The surface that this nanobody covered on GrpE, from Nocardioides sp. JQ2195, took in a stretch of helix, neighbouring strands and a loop. Nonpolar side chains lay there among polar and positively charged ones.

Target sequence: MALEERTLDLQRLQAEFLNYKRRVDRDRELIKENATFAALAPITEVLDNIDRARQHGPLEDGFRSIAEQLERVVAGQGLVRYGAPGDAFDPTIHDALSHLGEDAEVEVTTVKVVAKGGYKIGDRVVQAAQVLVVDPVTGSTED

Starting nanobody: EVQLVESGGGLVQAGGSLRLSCVASGITFNFDVLAWYRQPPGNERDWVATIFGDLTFFADSVKGRFTVSRDNAKNTLYLQMNSLEPEDTATYYCWDILRNIWGQGTLVTVSS

Predicted starting complex, target first:
């Protein structure tokens, strides 16, 4: 009787400790993710400026080398660029700036132009892609 | 102060042509996303055309009749409107989408 009660008490304590440990470990990982997010988020403005410069033509060799190095460094820290023409529009990761009319070749609202690239760390969006979209034809799918 | 100023509107006969201009002041026109919209009398603004770099896009109602271009040296966006129809009567606006800045508009009236 007393031995059985002590055994059940130890089992309850072990479960409580494991639950506590899981909470502490999750909180530590969240803190690391938030710190990485906070450090990398301002760098997206520099990456946006590099993208704008590329829109004028090829970058000068010296500048291109430094830009590519920066892109590799931030990618190594988990910052992933996303958003491409042809992607299905997803309002959780895209910001539609304007609609460019209907396109018979699409079945859903679809990214046509990426005006500003998106950035994410894991599943967490740092910067939504700013896009121009086309919509499916609203009448008949056969016509 | 950043402003977009449209010009080139006026009265034109059906079948005629007009060239609209949109000049940015206070900044240099960049390679931003630029657009033309129009608002027919008593109606909502309708999309006309968009330009981004070398890419151009047009509403179905104006394809083949309108062209859009820009001159970075003059900091100017153009809309060339040909084969105008009375249904093209509207106030035409330029829009810098990324800066979210609209011009004041220029009136185009197409008479039959």
């Amino acid at each position: 009787m007393a031995l059985e009660e002590r055994t059940l008490d130890l089992q309850r304590l072990q479960a409580e400790f494991l639950n506590y440990k899981r909470r502490v470990d999750r909180d530590r990982e969240l803190i690391k993710e938030n710190a990485t997010f906070a450090a990398l988020a301002p760098i997206t403005e520099v990456l946006d400026n590099i993208d704008r410069a590329r829109q004028h033509g090829p970058l000068e060799d010296g500048f291109r080398s430094i830009a590519e190095q920066l892109e590799r460094v931030v990618a190594g820290q988990g910052l992933v660029r996303y958003g491409a023409p042809g992607d299905a529009f997803d309002p959780t990761i895209h910001d539609a700036l304007s609609h460019l009319g209907e396109d018979a070749e699409v079945e859903v609202t679809t990214v046509k132009v990426v005006a500003k690239g998106g950035y994410k760390i894991g599943d967490r969006v740092v910067q939504a892609a700013q896009v121009l979209v086309v919509d499916p034809v609203t009448g008949s799918t056969e016509d | 102060e950043v402003q977009l100023v449209e010009s080139g509107g006026g009265l034109v006969q059906a079948g005629g042509s007009l060239r609209l201009s949109c000049v940015a002041s206070g900044i240099t026109f960049n390679f931003d996303v630029l657009a033309w919209y129009r608002q027919p009398p008593g109606n909502e603004r309708d999309w006309v055309a968009t330009i981004f770099g070398d890419l151009t896009f047009f509403a179905d109602s104006v394809k083949g009749r309108f062209t859009v271009s820009r001159d970075n040296a003059k900091n100017t966006l153009y809309l060339q409107m040909n084969s105008l129809e009375p249904e093209d009567t509207a106030t035409y606006y330029c829009w810098d989408i990324l800066r979210n800045i609209w011009g004041q508009g220029t009136l185009v009236t197409v008479s039959s």

Every structure and binding outcome here was computed, and none was measured. Numbering runs sequentially along each chain, without an antibody scheme. All mutations were in the binder, and each variant was built on and compared with the incumbent, the best design up to then.

## Variant 1: positions 33 and 52

The p.Val33Thr/p.Phe52Tyr variant was predicted to reduce affinity sharply. In CDR1, Val33 had rested against target Leu132, while Phe52 in CDR2 had met target Gln55, Val113 and Ala115. Both mutations brought a hydroxyl to largely nonpolar contacts, which may have been costly, but the variant could not be placed reliably enough to tell.

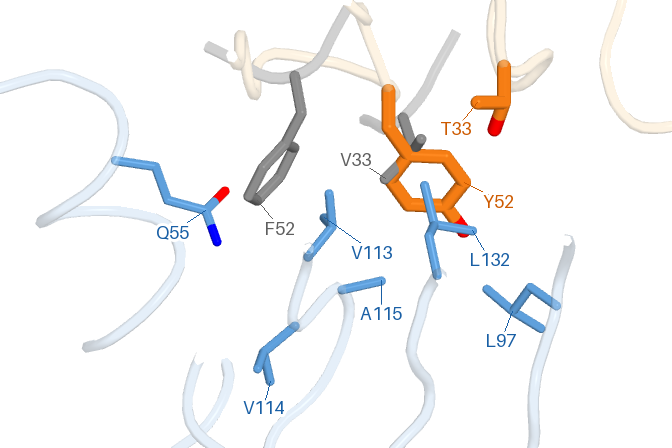
The p.Val33Thr/p.Phe52Tyr sites near target Gln55, Val113, Ala115 and Leu132, with old side chains gray, new ones orange and target residues blue. Dashes in these pictures mark polar contacts in a single prediction; a bond that most other predictions lack is treated as absent in the text.

## Variant 2: positions 33, 57 and 58

Following p.Val33Thr/p.Phe57Tyr/p.Phe58Tyr, the complex showed severely impaired binding in the model. Phe57 in CDR2 had lain against target Leu100, Lys112 and Val113, whereas Phe58 had no consistent partner. No dependable arrangement emerged. The recurrence of Thr33 made it a suspect, without clearing either tyrosine.

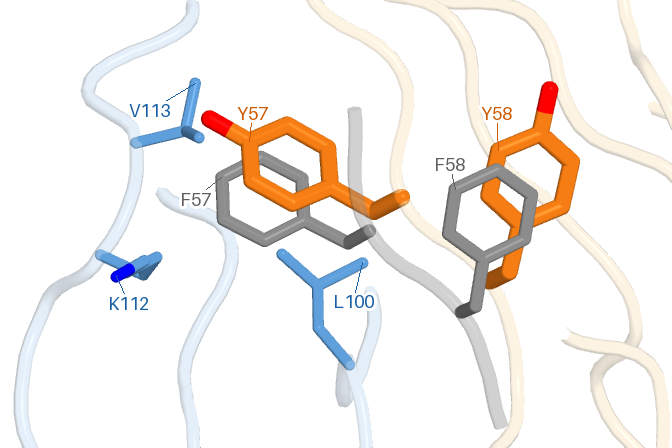
The p.Phe57Tyr/p.Phe58Tyr sites with target Leu100, Lys112 and Val113.

## Variant 3: positions 52 and 53

Predicted binding after p.Phe52Val/p.Gly53Ile improved, and this variant became the incumbent. The smaller Val52 kept only target Val113 of the ring's former partners, while Ile53 reached target His56 from a position where glycine had made no lasting contact.

Elsewhere, the binder's Phe31 gained a backbone hydrogen bond to target Arg52, and its Leu98 met target Ala115 and Lys116. Binder Phe31 left target His56, and binder Val33 left target Leu132. Moving hydrophobic bulk one position along CDR2 may have improved the fit, though neither mutation was tested alone.

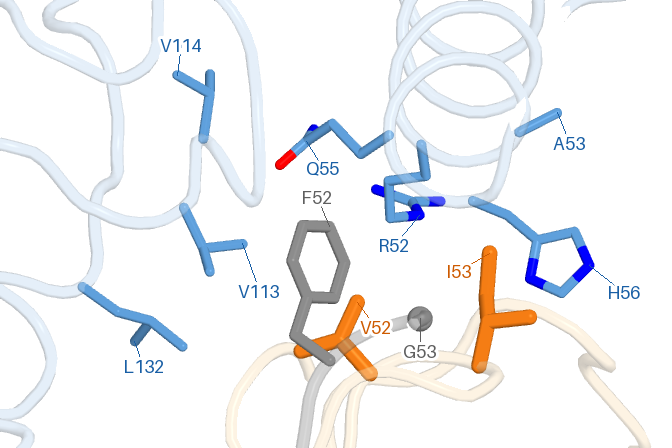
The p.Phe52Val/p.Gly53Ile sites with target Gln55, His56 and Val113.

## Variant 4: positions 50 and 98

Between the incumbent and p.Thr50Ser/p.Leu98Thr, the incumbent was by far the better predicted binder. Thr50 in CDR2 had touched target Leu100, and Leu98 in CDR3 had touched target Ala115 and Lys116. Both replacements offered less nonpolar surface, a plausible reason why the model found no convincing way to seat the variant.

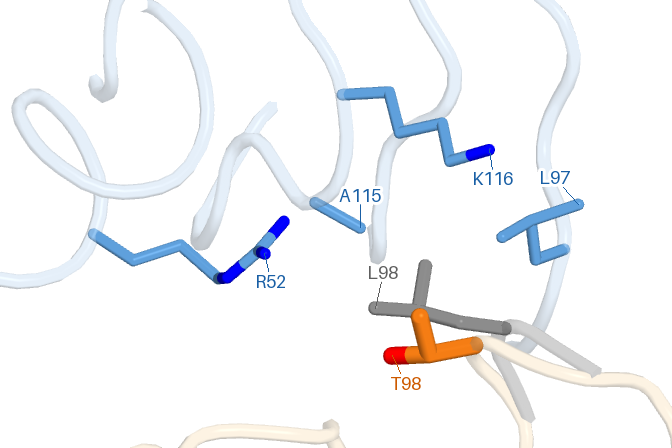
The p.Leu98Thr site, overlaid on the incumbent's pose, near target Ala115 and Lys116.

## Variant 5: positions 57 and 98

With p.Phe57His/p.Leu98Ile, modelled binding appeared greatly diminished. Histidine put a smaller, more polar ring where phenylalanine had covered target Leu100, Lys112 and Val113. Isoleucine moved the side-chain branch closer to the backbone beside target Ala115 and Lys116. Either could have spoiled the fit, and the variant's placement was too uncertain to distinguish them.

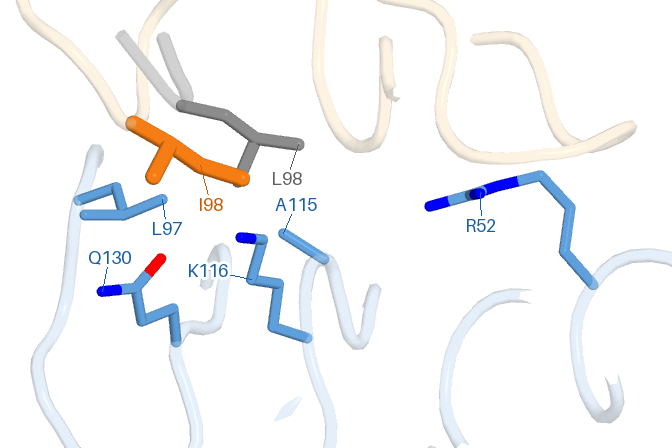
The p.Leu98Ile site with target Leu97, Ala115, Lys116 and Gln130.

## Variant 6: positions 31 and 53

The p.Phe31Tyr/p.Ile53Lys pair came with a large predicted loss of affinity and no trustworthy complex. In CDR1, Phe31 had lain against target Arg52 and Ala53, besides making its backbone hydrogen bond, and Ile53 had contacted target His56. Lysine's positive charge may have been unwelcome near the target's arginine, although the added tyrosine hydroxyl could also have mattered.

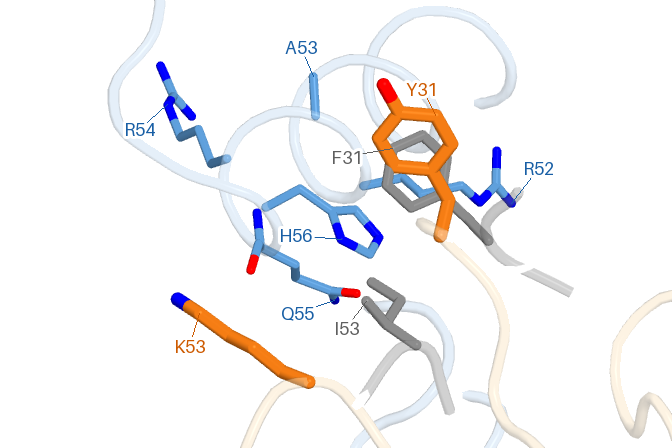
The p.Phe31Tyr/p.Ile53Lys sites with target Arg52, Ala53 and His56.

## Variant 7: positions 29, 55 and 97

Following p.Phe29Asp/p.Leu55Glu/p.Ile97Gln, the complex showed improved predicted binding, and all three mutations were carried forward. In CDR3, Ile97 had leaned on target Leu97, whereas Gln97 used its amide to hydrogen-bond with target Ser98. Position 29 made no regular contact before or after, and position 55 went from grazing target Gln55 to grazing target Val113.

The binder also gained a hydrogen bond from Asp32 to target His56, plus contacts from Asn30 to target Arg52 and from Trp95 to target Ser98. It gave up the hydrogen bonds from Phe31 to target Arg52 and from framework Tyr37 to target Ser98, along with the contact from Leu98 to target Ala115. The new polar pairings may have outweighed these losses, but no single mutation could be credited.

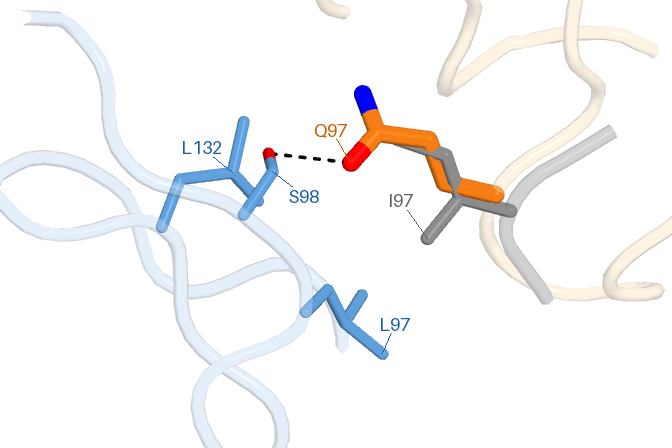
The p.Ile97Gln site with target Leu97, Ser98 and Leu132.

## Variant 8: positions 50, 52 and 95

Computed binding after p.Thr50Val/p.Val52Tyr/p.Trp95Leu was much reduced. Tyr52 kept valine's contact with target Val113, added target Ala115, and hydrogen-bonded to target Gln55 and the backbone of target Val114. Binder Leu98 also reached target Gln130.

However, position 50 traded target Leu100 for target Leu132, and Leu95 lost the tryptophan's contact with target Ser98. The binder's Asn30 and Asp32 parted from target Arg52 and His56. New hydrogen bonds at one position apparently could not make up for disruption across the interface.

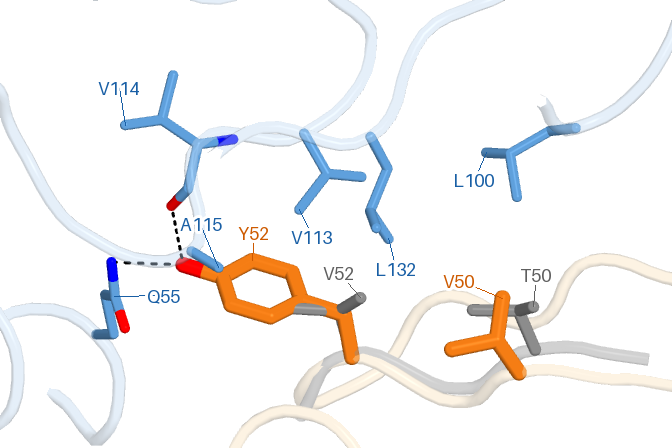
The p.Thr50Val/p.Val52Tyr sites with target Gln55, Leu100, Val113, Val114 and Leu132.

## Variant 9: positions 52, 53 and 57

Against p.Val52Asp/p.Ile53Val/p.Phe57Leu, the incumbent was predicted to bind far better. Aspartate put a charge where valine had met target Val113, and Val53 shortened a side chain that by then rested on target Gln55. Leu57 removed the ring from target Leu100, Lys112 and Val113. The variant's position was unresolved, but weaker hydrophobic contact throughout CDR2 was a reasonable explanation.

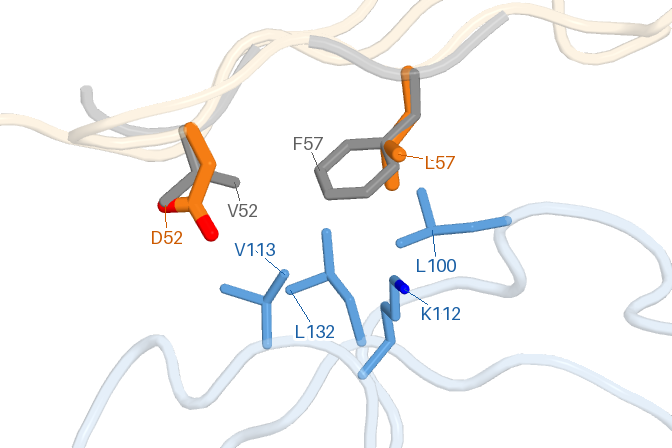
The p.Val52Asp/p.Phe57Leu sites, overlaid on the incumbent's pose, near target Leu100, Lys112 and Val113.

## Variant 10: positions 33, 52 and 98

With p.Val33Thr/p.Val52Leu/p.Leu98Ile, predicted binding fell steeply. In the incumbent, Val33 touched target Ala115, Val52 touched target Val113, and Leu98 only brushed target Leu97, Ala115, Lys116 and Gln130. These conservative swaps left no credible bound arrangement. Thr33 and Ile98 had each appeared in earlier setbacks, so the longer Leu52 could not be singled out.

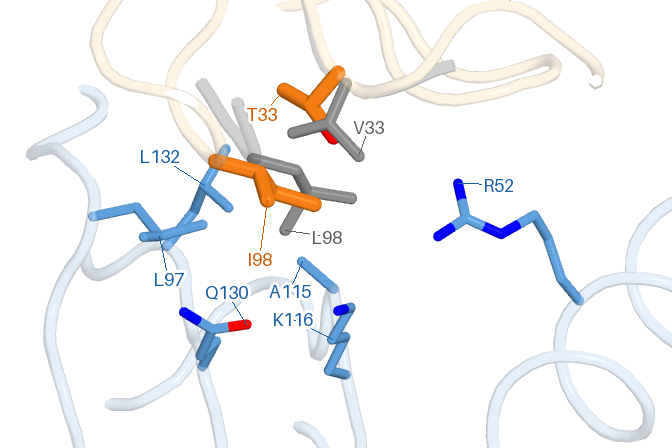
The p.Val33Thr/p.Leu98Ile sites, overlaid on the incumbent's pose, near target Ala115, Lys116 and Leu132.

## Variant 11: positions 32, 53 and 98

The p.Asp32Gln/p.Ile53Leu/p.Leu98Trp variant was strongly affinity-reducing in the prediction. Gln32 replaced the short carboxylate that had hydrogen-bonded to target His56, Leu53 altered the shape facing target Gln55, and Trp98 put a large ring at a glancing contact. A lost hydrogen bond or crowding might have been responsible, but the model gave no firm placement to check.

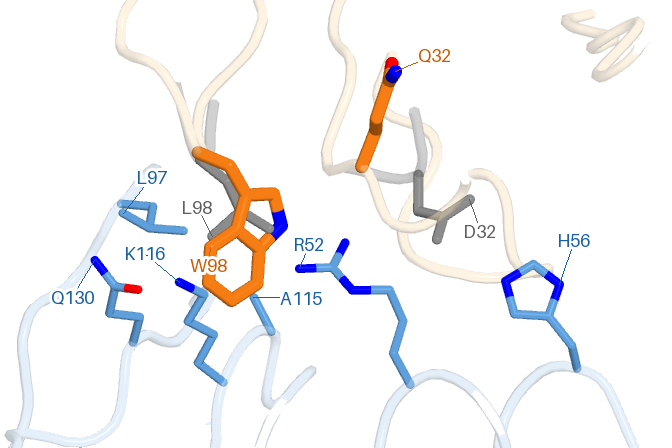
The p.Asp32Gln/p.Leu98Trp sites, overlaid on the incumbent's pose, near target His56, Ala115 and Lys116.

## Variant 12: positions 30, 50 and 52

Following p.Asn30Tyr/p.Thr50Met/p.Val52Phe, the complex showed heavily impaired computed binding. The original side chains had contacted target Arg52, Leu100 and Val113, respectively. Every replacement was larger, so crowding may explain the lack of a reliable fit. Phe52 had been accommodated in the starting design, though among different neighbours.

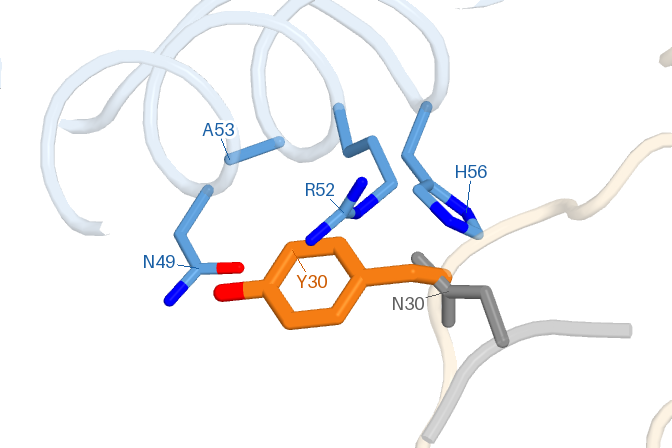
The p.Asn30Tyr site with target Asn49, Arg52, Ala53 and His56.

## Variant 13: positions 28, 54 and 99

Predicted binding after p.Thr28Ile/p.Asp54Glu/p.Arg99Asp improved, making this the new incumbent. None of these positions, one in each CDR, consistently touched the target before or after. Binder Val33 moved from target Ala115 back to target Leu132. The contacts did not explain the gain, and an effect of loop shape or added negative charge remained conjecture.

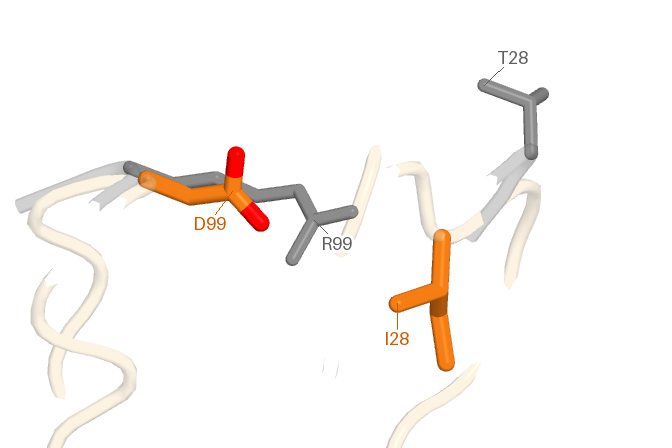
The p.Thr28Ile/p.Arg99Asp sites, with no target residue close enough to be drawn.

## Variant 14: positions 33 and 57

The incumbent and p.Val33Gly/p.Phe57Leu were far apart in predicted binding, with the incumbent ahead. Glycine removed the side chain that met target Leu132, and leucine replaced the ring spanning target Leu100, Lys112 and Val113. The variant could not be docked with confidence, plausibly because both hydrophobic contacts were cut back together.

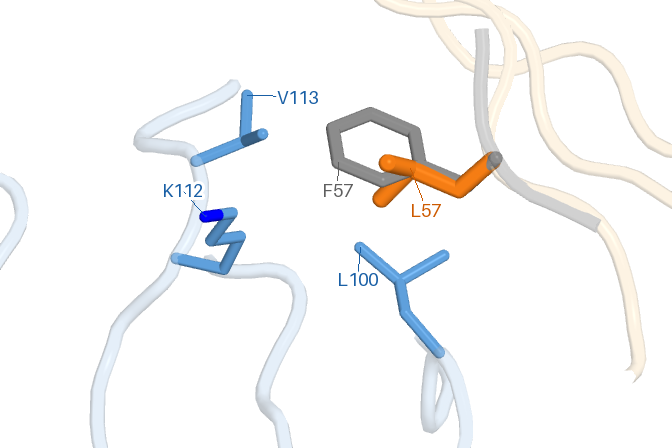
The p.Phe57Leu site, overlaid on the incumbent's pose, near target Leu100, Lys112 and Val113.

## Variant 15: positions 32 and 53

With p.Asp32Glu/p.Ile53Leu, modelled binding appeared diminished. Glu32 kept the charge but lay against target Arg52 instead of hydrogen-bonding to target His56. Leu53 retained target Gln55 but lost isoleucine's contact with target His56. Both positions thus let go of the same histidine, suggesting that side-chain length and branching mattered there.

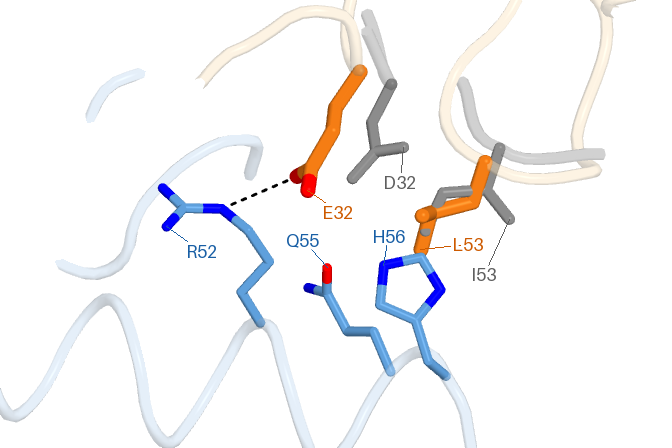
The p.Asp32Glu/p.Ile53Leu sites with target Arg52, Gln55 and His56.

## What the predictions favor

The best design was variant 13, which combined p.Thr28Ile/p.Phe29Asp/p.Phe52Val/p.Gly53Ile/p.Asp54Glu/p.Leu55Glu/p.Ile97Gln/p.Arg99Asp. It was predicted to bind far better than the starting nanobody, with moderate confidence in the modelled interface.

Final nanobody: EVQLVESGGGLVQAGGSLRLSCVASGIIDNFDVLAWYRQPPGNERDWVATIVIEETFFADSVKGRFTVSRDNAKNTLYLQMNSLEPEDTATYYCWDQLDNIWGQGTLVTVSS

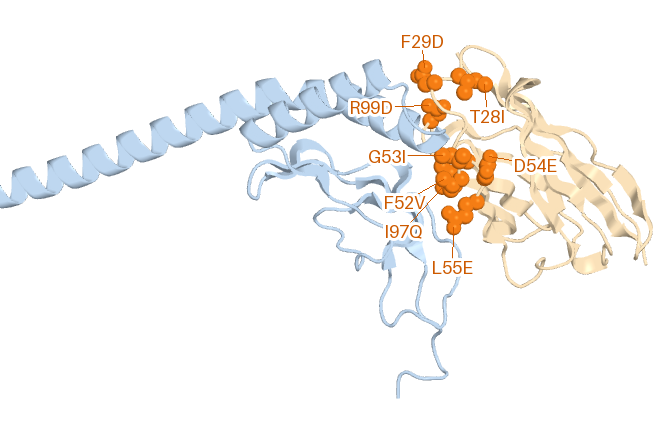
The final complex, with the target pale blue, the binder pale orange and side chains that differ from the start as orange spheres.

Because mutations always came in groups, preferences at single positions remain inferences. On the target's strands and loop, the predictions favored a mostly hydrophobic surface. The binder's aromatic Phe57 covered target Leu100, Lys112 and Val113, supported by its framework Trp47 and Thr50 at target Leu100. Compact valines at binder positions 33 and 52 met target Leu132 and Val113, and binder Leu98 lay against target Lys116.

On the helix, they favored a short, acidic Asp32 hydrogen-bonded to target His56, a branched Ile53 against target Gln55 and His56, and a modestly sized Asn30 beside target Arg52. At target Ser98, they favored an amide hydrogen bond from binder Gln97, with the broad ring of binder Trp95 alongside.

The predictions argued against combinations that made Val33 polar or removed its side chain, replaced Phe57 or Leu98, moved away from Thr50 or Val52, or broke the binder's hold on target His56, even when the substitutions looked conservative.